Researcher: The binder covers a stretch of helix, loop and strand on a flavodoxin family protein from Fusobacteriaceae.

The target sequence is: MTDRTLVVYSSLTGNTKAVAEKIFDIIEGDKEIVSINNIKNVDTDNFQKIIIGFWVDKGTADKRTKDFIKTLSNKKIAFLGTLGADPESQHGNDVRERVSKLCSEKNTLLGGFLCRGKIDPKLVEKMGKFPFKLVHPLTPERLARIEAAKSHPNEKDFLEAQEYFKNIL

The starting nanobody is: QVQLVESGGGLVRPGGSLRLSCAASGSTITPFSMGWYRQAPGKQRELVARINSDGTTNYADSVKGRFTISRDNAKNAVYLQMNSLKPEDTAVYYCNAIFLGRHVLAYWGQGTQVTVSS

In silico complex, binder last:
Amino acid sequence: MTDRTLVVYSSLTGNTKAVAEKIFDIIEGDKEIVSINNIKNVDTDNFQKIIIGFWVDKGTADKRTKDFIKTLSNKKIAFLGTLGADPESQHGNDVRERVSKLCSEKNTLLGGFLCRGKIDPKLVEKMGKFPFKLVHPLTPERLARIEAAKSHPNEKDFLEAQEYFKNIL
Amino acid sequence: QVQLVESGGGLVRPGGSLRLSCAASGSTITPFSMGWYRQAPGKQRELVARINSDGTTNYADSVKGRFTISRDNAKNAVYLQMNSLKPEDTAVYYCNAIFLGRHVLAYWGQGTQVTVSS
Repeated sequence: MTDRTLVVYSSLTGNTKAVAEKIFDIIEGDKEIVSINNIKNVDTDNFQKIIIGFWVDKGTADKRTKDFIKTLSNKKIAFLGTLGADPESQHGNDVRERVSKLCSEKNTLLGGFLCRGKIDPKLVEKMGKFPFKLVHPLTPERLARIEAAKSHPNEKDFLEAQEYFKNIL
Repeated sequence: QVQLVESGGGLVRPGGSLRLSCAASGSTITPFSMGWYRQAPGKQRELVARINSDGTTNYADSVKGRFTISRDNAKNAVYLQMNSLKPEDTAVYYCNAIFLGRHVLAYWGQGTQVTVSS
């Protein structure tokens, strides 16, 4: 009998939800998926494996995700995160390190995966308007990052995530 | 790819000391976060100590002040010095390595038995 698996996702604009659902599809055995908004309705003591999906906020997992991880102990944890930047950049490396450290403090870390996701269109629109335009200008680098992220997450990202999680679960 | 082999376990009386070693092969441990876990019969595996690549450490409350984790990147090894051993420290001890590459990868040793008994 294999471990029962819970997928918990925190998603701001749908990127993390989309990837989490694709990972959920390939999990074998007893499984449940839940939004972090509804985590209070789930008894995590019933699950030995927890896959945690987050969006990247200020170089790490979002606050609700970090708070949730801190409530866990003696679980097998894997994570997936979505960010607008290149997952292989220094920013992505920093996120992996910070979240891995958090997940391994009281739990057994199985692995972690980062995926590029489109940047919130509402945020992009706001960045182009006064006063944010003066404080947070849309530099050529920022515009290029926004454009590169528009097509993500995509089918290739989903397949890569599924392949990765098949190998670590 | 990475292989971890624990040694140094054994039988010891309460209050005694043991030093566990974890030898790594297949890759340098320099970029890895290294850890010791333990599992007693009928219990879940629990973290004992972790030492990150930057040298920072984390300990379970139950072992603070008694156990010390260290790493020697040149010898490709990680150690757990266990002092003031108690019967409740009896367990199989496992070495763990976490690689923070393109994807996060975790590796485990086969374990070494520590028995604390009068």

Modeller: All structures here are computed, and every statement about binding comes from prediction, not measurement. Numbering runs sequentially along each chain, without an antibody scheme. Each design is compared with the template, the best one so far.

Researcher: What do G101W, R102E and V104D do together in CDR3? G101 and R102 hydrogen-bond through their backbones to target R96, and R102 forms a salt bridge with target E88. V104 sits against target F79, R96, G111 and G112, with backbone bonds to G112 and Y164.

Modeller: Predicted binding is much weaker, with no reliable pose. An acid facing E88 or a buried charge at binder position 104 could each be costly, but the replacements can't be separated.

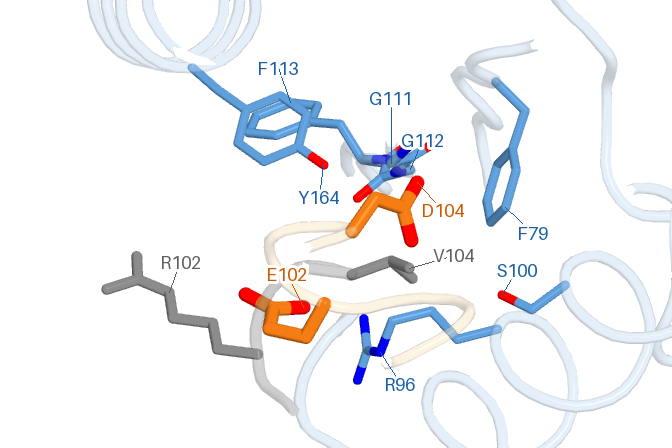
V104D and R102E overlaid on the earlier pose near target F79, R96 and Y164, with old side chains gray, new ones orange and target residues blue. In every panel, a dashed line is a polar contact in that particular model; some don't hold up in repeat predictions, and the text doesn't count them.

Researcher: What about N52V, I98F and V104T? N52 in CDR2 grazes target K101, I98 in CDR3 rests on target L109, and V104 lies against target F79.

Modeller: The modelled interaction gets weaker, and the pose is uncertain. Threonine is shaped like valine but polar, which may suit that spot poorly, though either other replacement could be responsible.

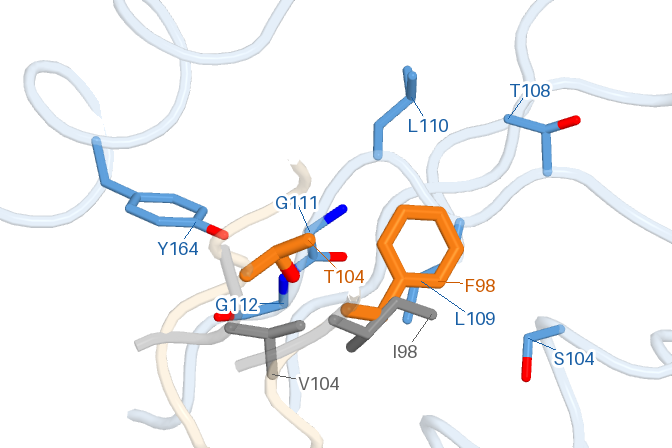
V104T and I98F overlaid on the earlier pose, with target L109, G111 and G112.

Researcher: And R50S, T56M and V104L? In CDR2, R50 leans on target S104 and T56 brushes target K101, while V104 has the same neighbours as before.

Modeller: This is a far poorer predicted binder, with no trustworthy placement. Leucine may crowd the space valine occupies, or shortening R50 may matter more.

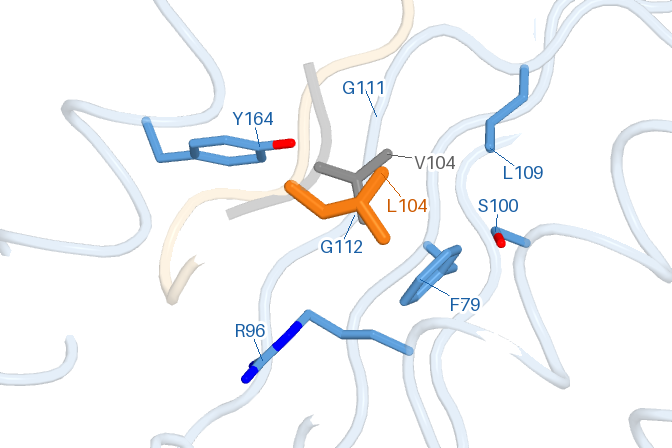
V104L with target F79, R96, G111 and G112.

Researcher: How does G101L fare alone? The glycine's backbone bonds to target R96.

Modeller: It is strongly disfavored by the calculation and yields no dependable pose. The loop probably needs glycine's flexibility or lack of bulk, which would fit the tryptophan design too.

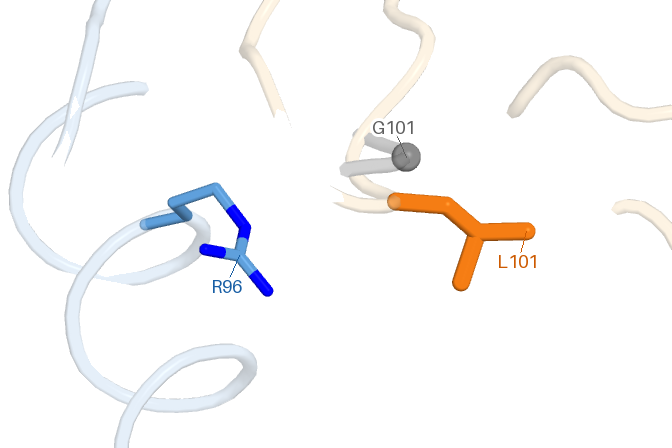
G101L beside target R96.

Researcher: What happens with A106P? This CDR3 alanine only skims target L109 and L110.

Modeller: Predicted binding is weaker, and the docking is uncertain. Proline restricts the backbone, but the contacts offer no clear explanation.

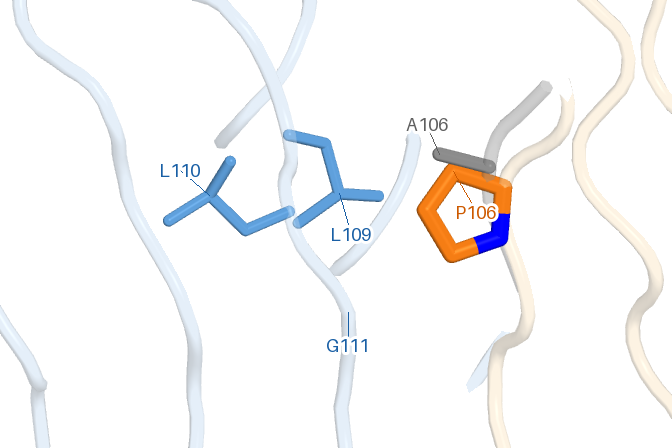
A106P with target L109, L110 and G111.

Researcher: And I98V, where the isoleucine rests on target L109?

Modeller: The modelled interaction gets much weaker, leaving no convincing pose. With phenylalanine also part of a losing design, I infer that this hydrophobic contact needs a close fit in size and shape.

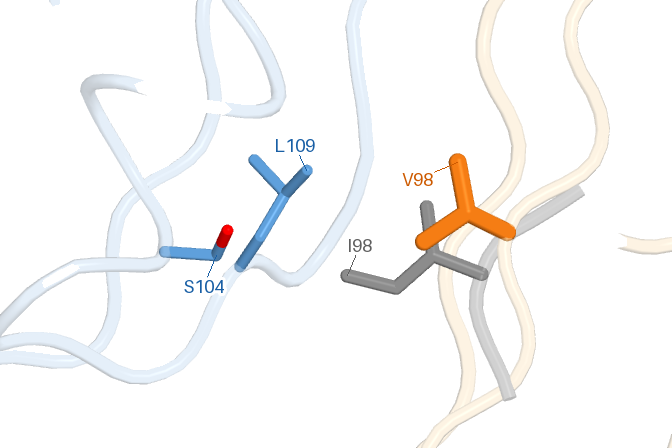
I98V with target S104 and L109.

Researcher: What about V104Q alone, replacing the valine that nestles against target F79, G111 and G112?

Modeller: It is a much poorer predicted binder, without a settled pose. A longer, polar side chain probably fits badly against an aromatic ring and glycine backbone. This isolates binder position 104 as sensitive.

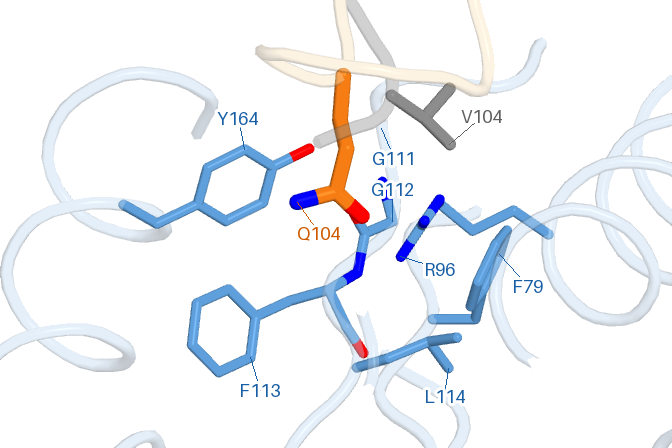
V104Q overlaid on the earlier pose, with target F79, G111, G112 and Y164.

Researcher: What does S53R do? This CDR2 serine makes no lasting contact with the target.

Modeller: Predicted binding is stronger. The arginine forms a salt bridge with E97 on the target's helix, plausibly because it has the reach and charge serine lacks. The design with S53R becomes the template.

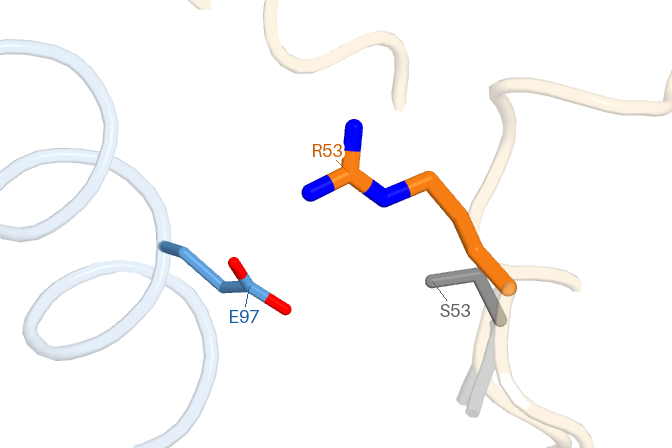
S53R beside target E97.

Researcher: How does A106P fare on this template? The alanine still just skims target L109 and L110.

Modeller: Predicted binding is about the same. Proline settles against target L110 and binder V104 gains contact with target L109, but binder R102 loses a salt bridge it has in this template, to target E160. These may cancel, and proline's effect seems to depend on context. Alanine stays.

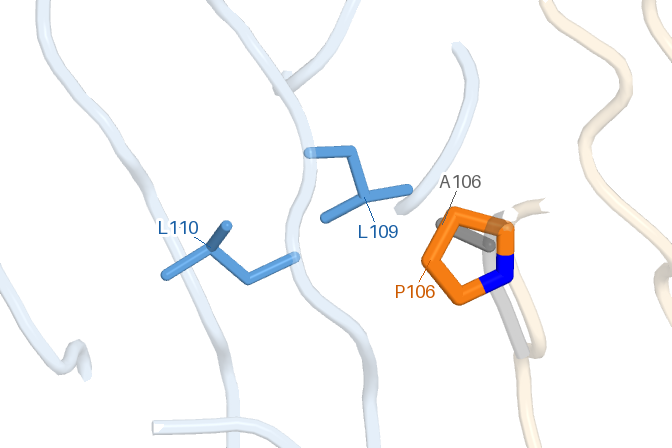
A106P with target L109 and L110.

Researcher: What about L100F, V104A and L105Q in CDR3? L100 lies against target E97, V104 against target F79, and L105 hardly reaches target Y164.

Modeller: The calculation strongly disfavors them and finds no reliable pose. Alanine may leave a gap where valine fits, though the other replacements could contribute. The template stands.

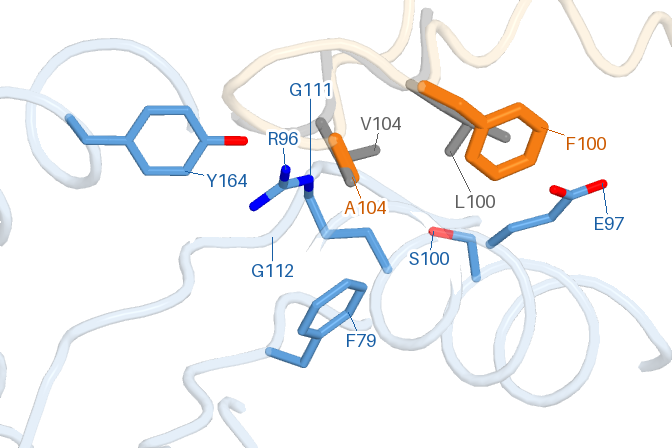
V104A and L100F with target F79, R96, E97 and Y164.

Researcher: And R50Q, R53D and H103I? R50 grazes target S104, R53 pairs with target E97, and H103 in CDR3 lies against target F113 and Y164.

Modeller: Predicted binding is far weaker, with no credible placement. Aspartate could repel target E97, and isoleucine offers the target's aromatics no flat ring, but neither effect is isolated.

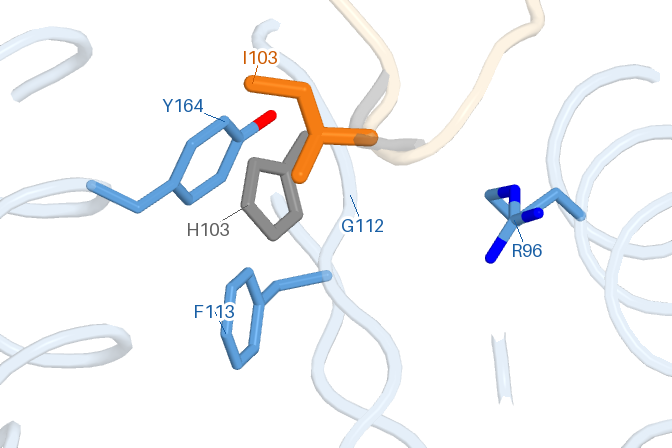
H103I with target R96, G112, F113 and Y164.

Researcher: What does F32L do? This CDR1 phenylalanine has no consistent target contact.

Modeller: The modelled interaction gets much stronger. Leucine tucks against target E97, S100 and K101, while binder L100 gains contact with target R96, and binder V104 with target L109. The smaller side chain probably fits the helix surface better and lets CDR3 settle. F32L joins S53R in the template.

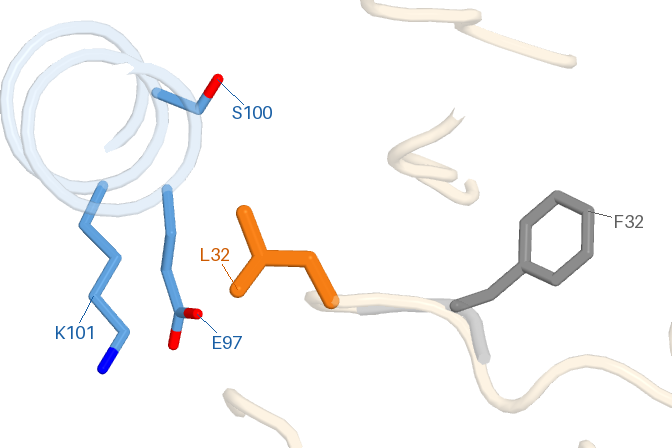
F32L with target E97, S100 and K101.

Researcher: And R50K, where the arginine leans on target S104?

Modeller: It is a poorer predicted binder. Lysine hydrogen-bonds to that serine's side chain and backbone, but binder Y37 loses its bond to the backbone of target N107, and binder N58 loses contact with target E105. Arginine's shape, beyond its charge, may help seat this edge, so it stays.

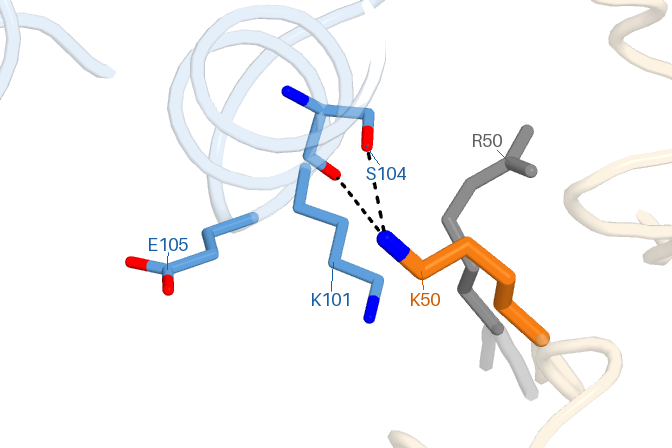
R50K with target K101, S104 and E105.

Researcher: What about H103Y, L105N and A106V? H103 lies against target F113 and Y164, L105 now has no regular contact, and A106 skims target L109 and L110.

Modeller: This design is favored by the calculation. Tyrosine keeps both aromatic contacts and adds a hydrogen bond to target E160. Asparagine makes no steady contact, valine only brushes the target's loop, and binder V104 loses contact with target L109. Tyrosine's added bond is a plausible reason, but it isn't tested alone. All three enter the template.

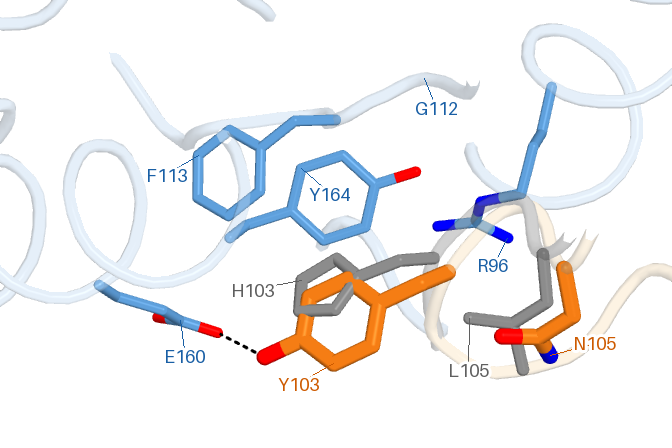
H103Y and L105N with target F113, E160 and Y164.

Researcher: What happens with R53S, reverting the arginine that pairs with target E97?

Modeller: Predicted binding is essentially unchanged, although the salt bridge disappears. That pairing may matter less once the rest of the interface fits better. The template keeps arginine.

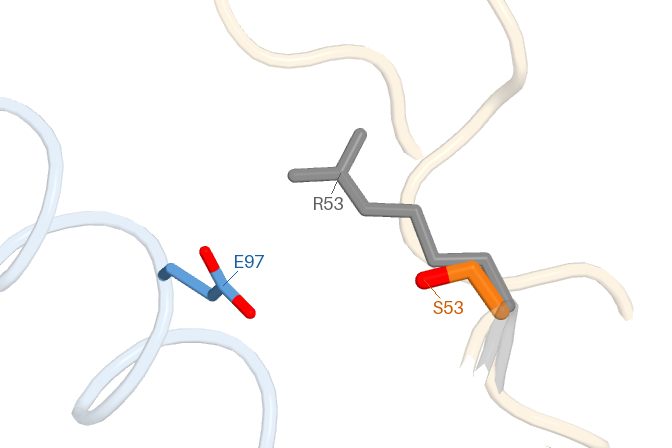
R53S beside target E97.

Researcher: And R102H? The arginine forms salt bridges with target E88 and E160 and a backbone bond to target R96, whose positive charge is close by.

Modeller: The modelled interaction holds about level. Histidine rests on target E88 and hydrogen-bonds to both glutamates. These bonds, with less repulsion from target R96, may offset what is lost. Arginine remains.

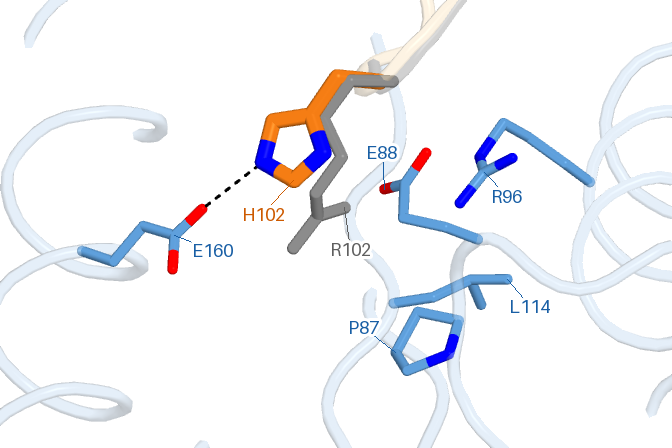
R102H with target E88, R96 and E160.

Researcher: What about R102M, replacing that same partner of target E88 and E160?

Modeller: Predicted binding is weaker. Methionine keeps the contact with target E88 and the backbone bond to target R96, but makes no polar bond to either glutamate. The position seems to need a side chain that donates hydrogen bonds, as arginine and histidine can. It isn't adopted.

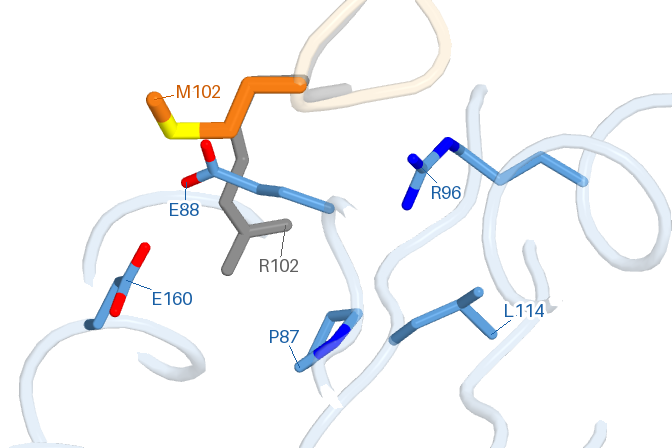
R102M with target E88, R96 and E160.

Researcher: Which design is best overall?

Modeller: The template carrying F32L, S53R, H103Y, L105N and A106V. It is a far better predicted binder than the start, with a confidently modelled interface.

Its sequence is: QVQLVESGGGLVRPGGSLRLSCAASGSTITPLSMGWYRQAPGKQRELVARINRDGTTNYADSVKGRFTISRDNAKNAVYLQMNSLKPEDTAVYYCNAIFLGRYVNVYWGQGTQVTVSS

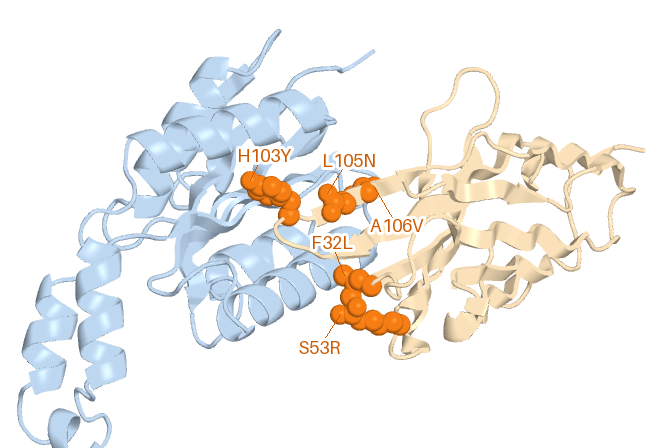
The final complex, with the target pale blue, the binder pale orange and side chains that differ from the start as orange spheres.

Researcher: So what does this target want from a binder?

Modeller: The predictions favor a closely fitted CDR3: isoleucine at 98 against target L109, glycine at 101 beside target R96, and a compact hydrophobic valine at 104 against target F79, G111 and G112. Binder position 102 does best with a hydrogen-bond donor for target E88 and E160. At 103 they favor a ring against target F113 and Y164, with tyrosine in the best combination.

Along the target's helix, they favor leucine at binder position 32, the largest gain, and arginine at 50. Arginine at 53 helps early but later appears dispensable. Framework Y37 and W108 rest on target T108, though neither is varied.

The calculations argue against bulk at binder position 101, shortening 98, lysine at 50 and a nonpolar side chain at 102. Every design replacing V104 also loses, though only glutamine is tested alone. Acids facing the target's glutamates look risky, on evidence from combined replacements only.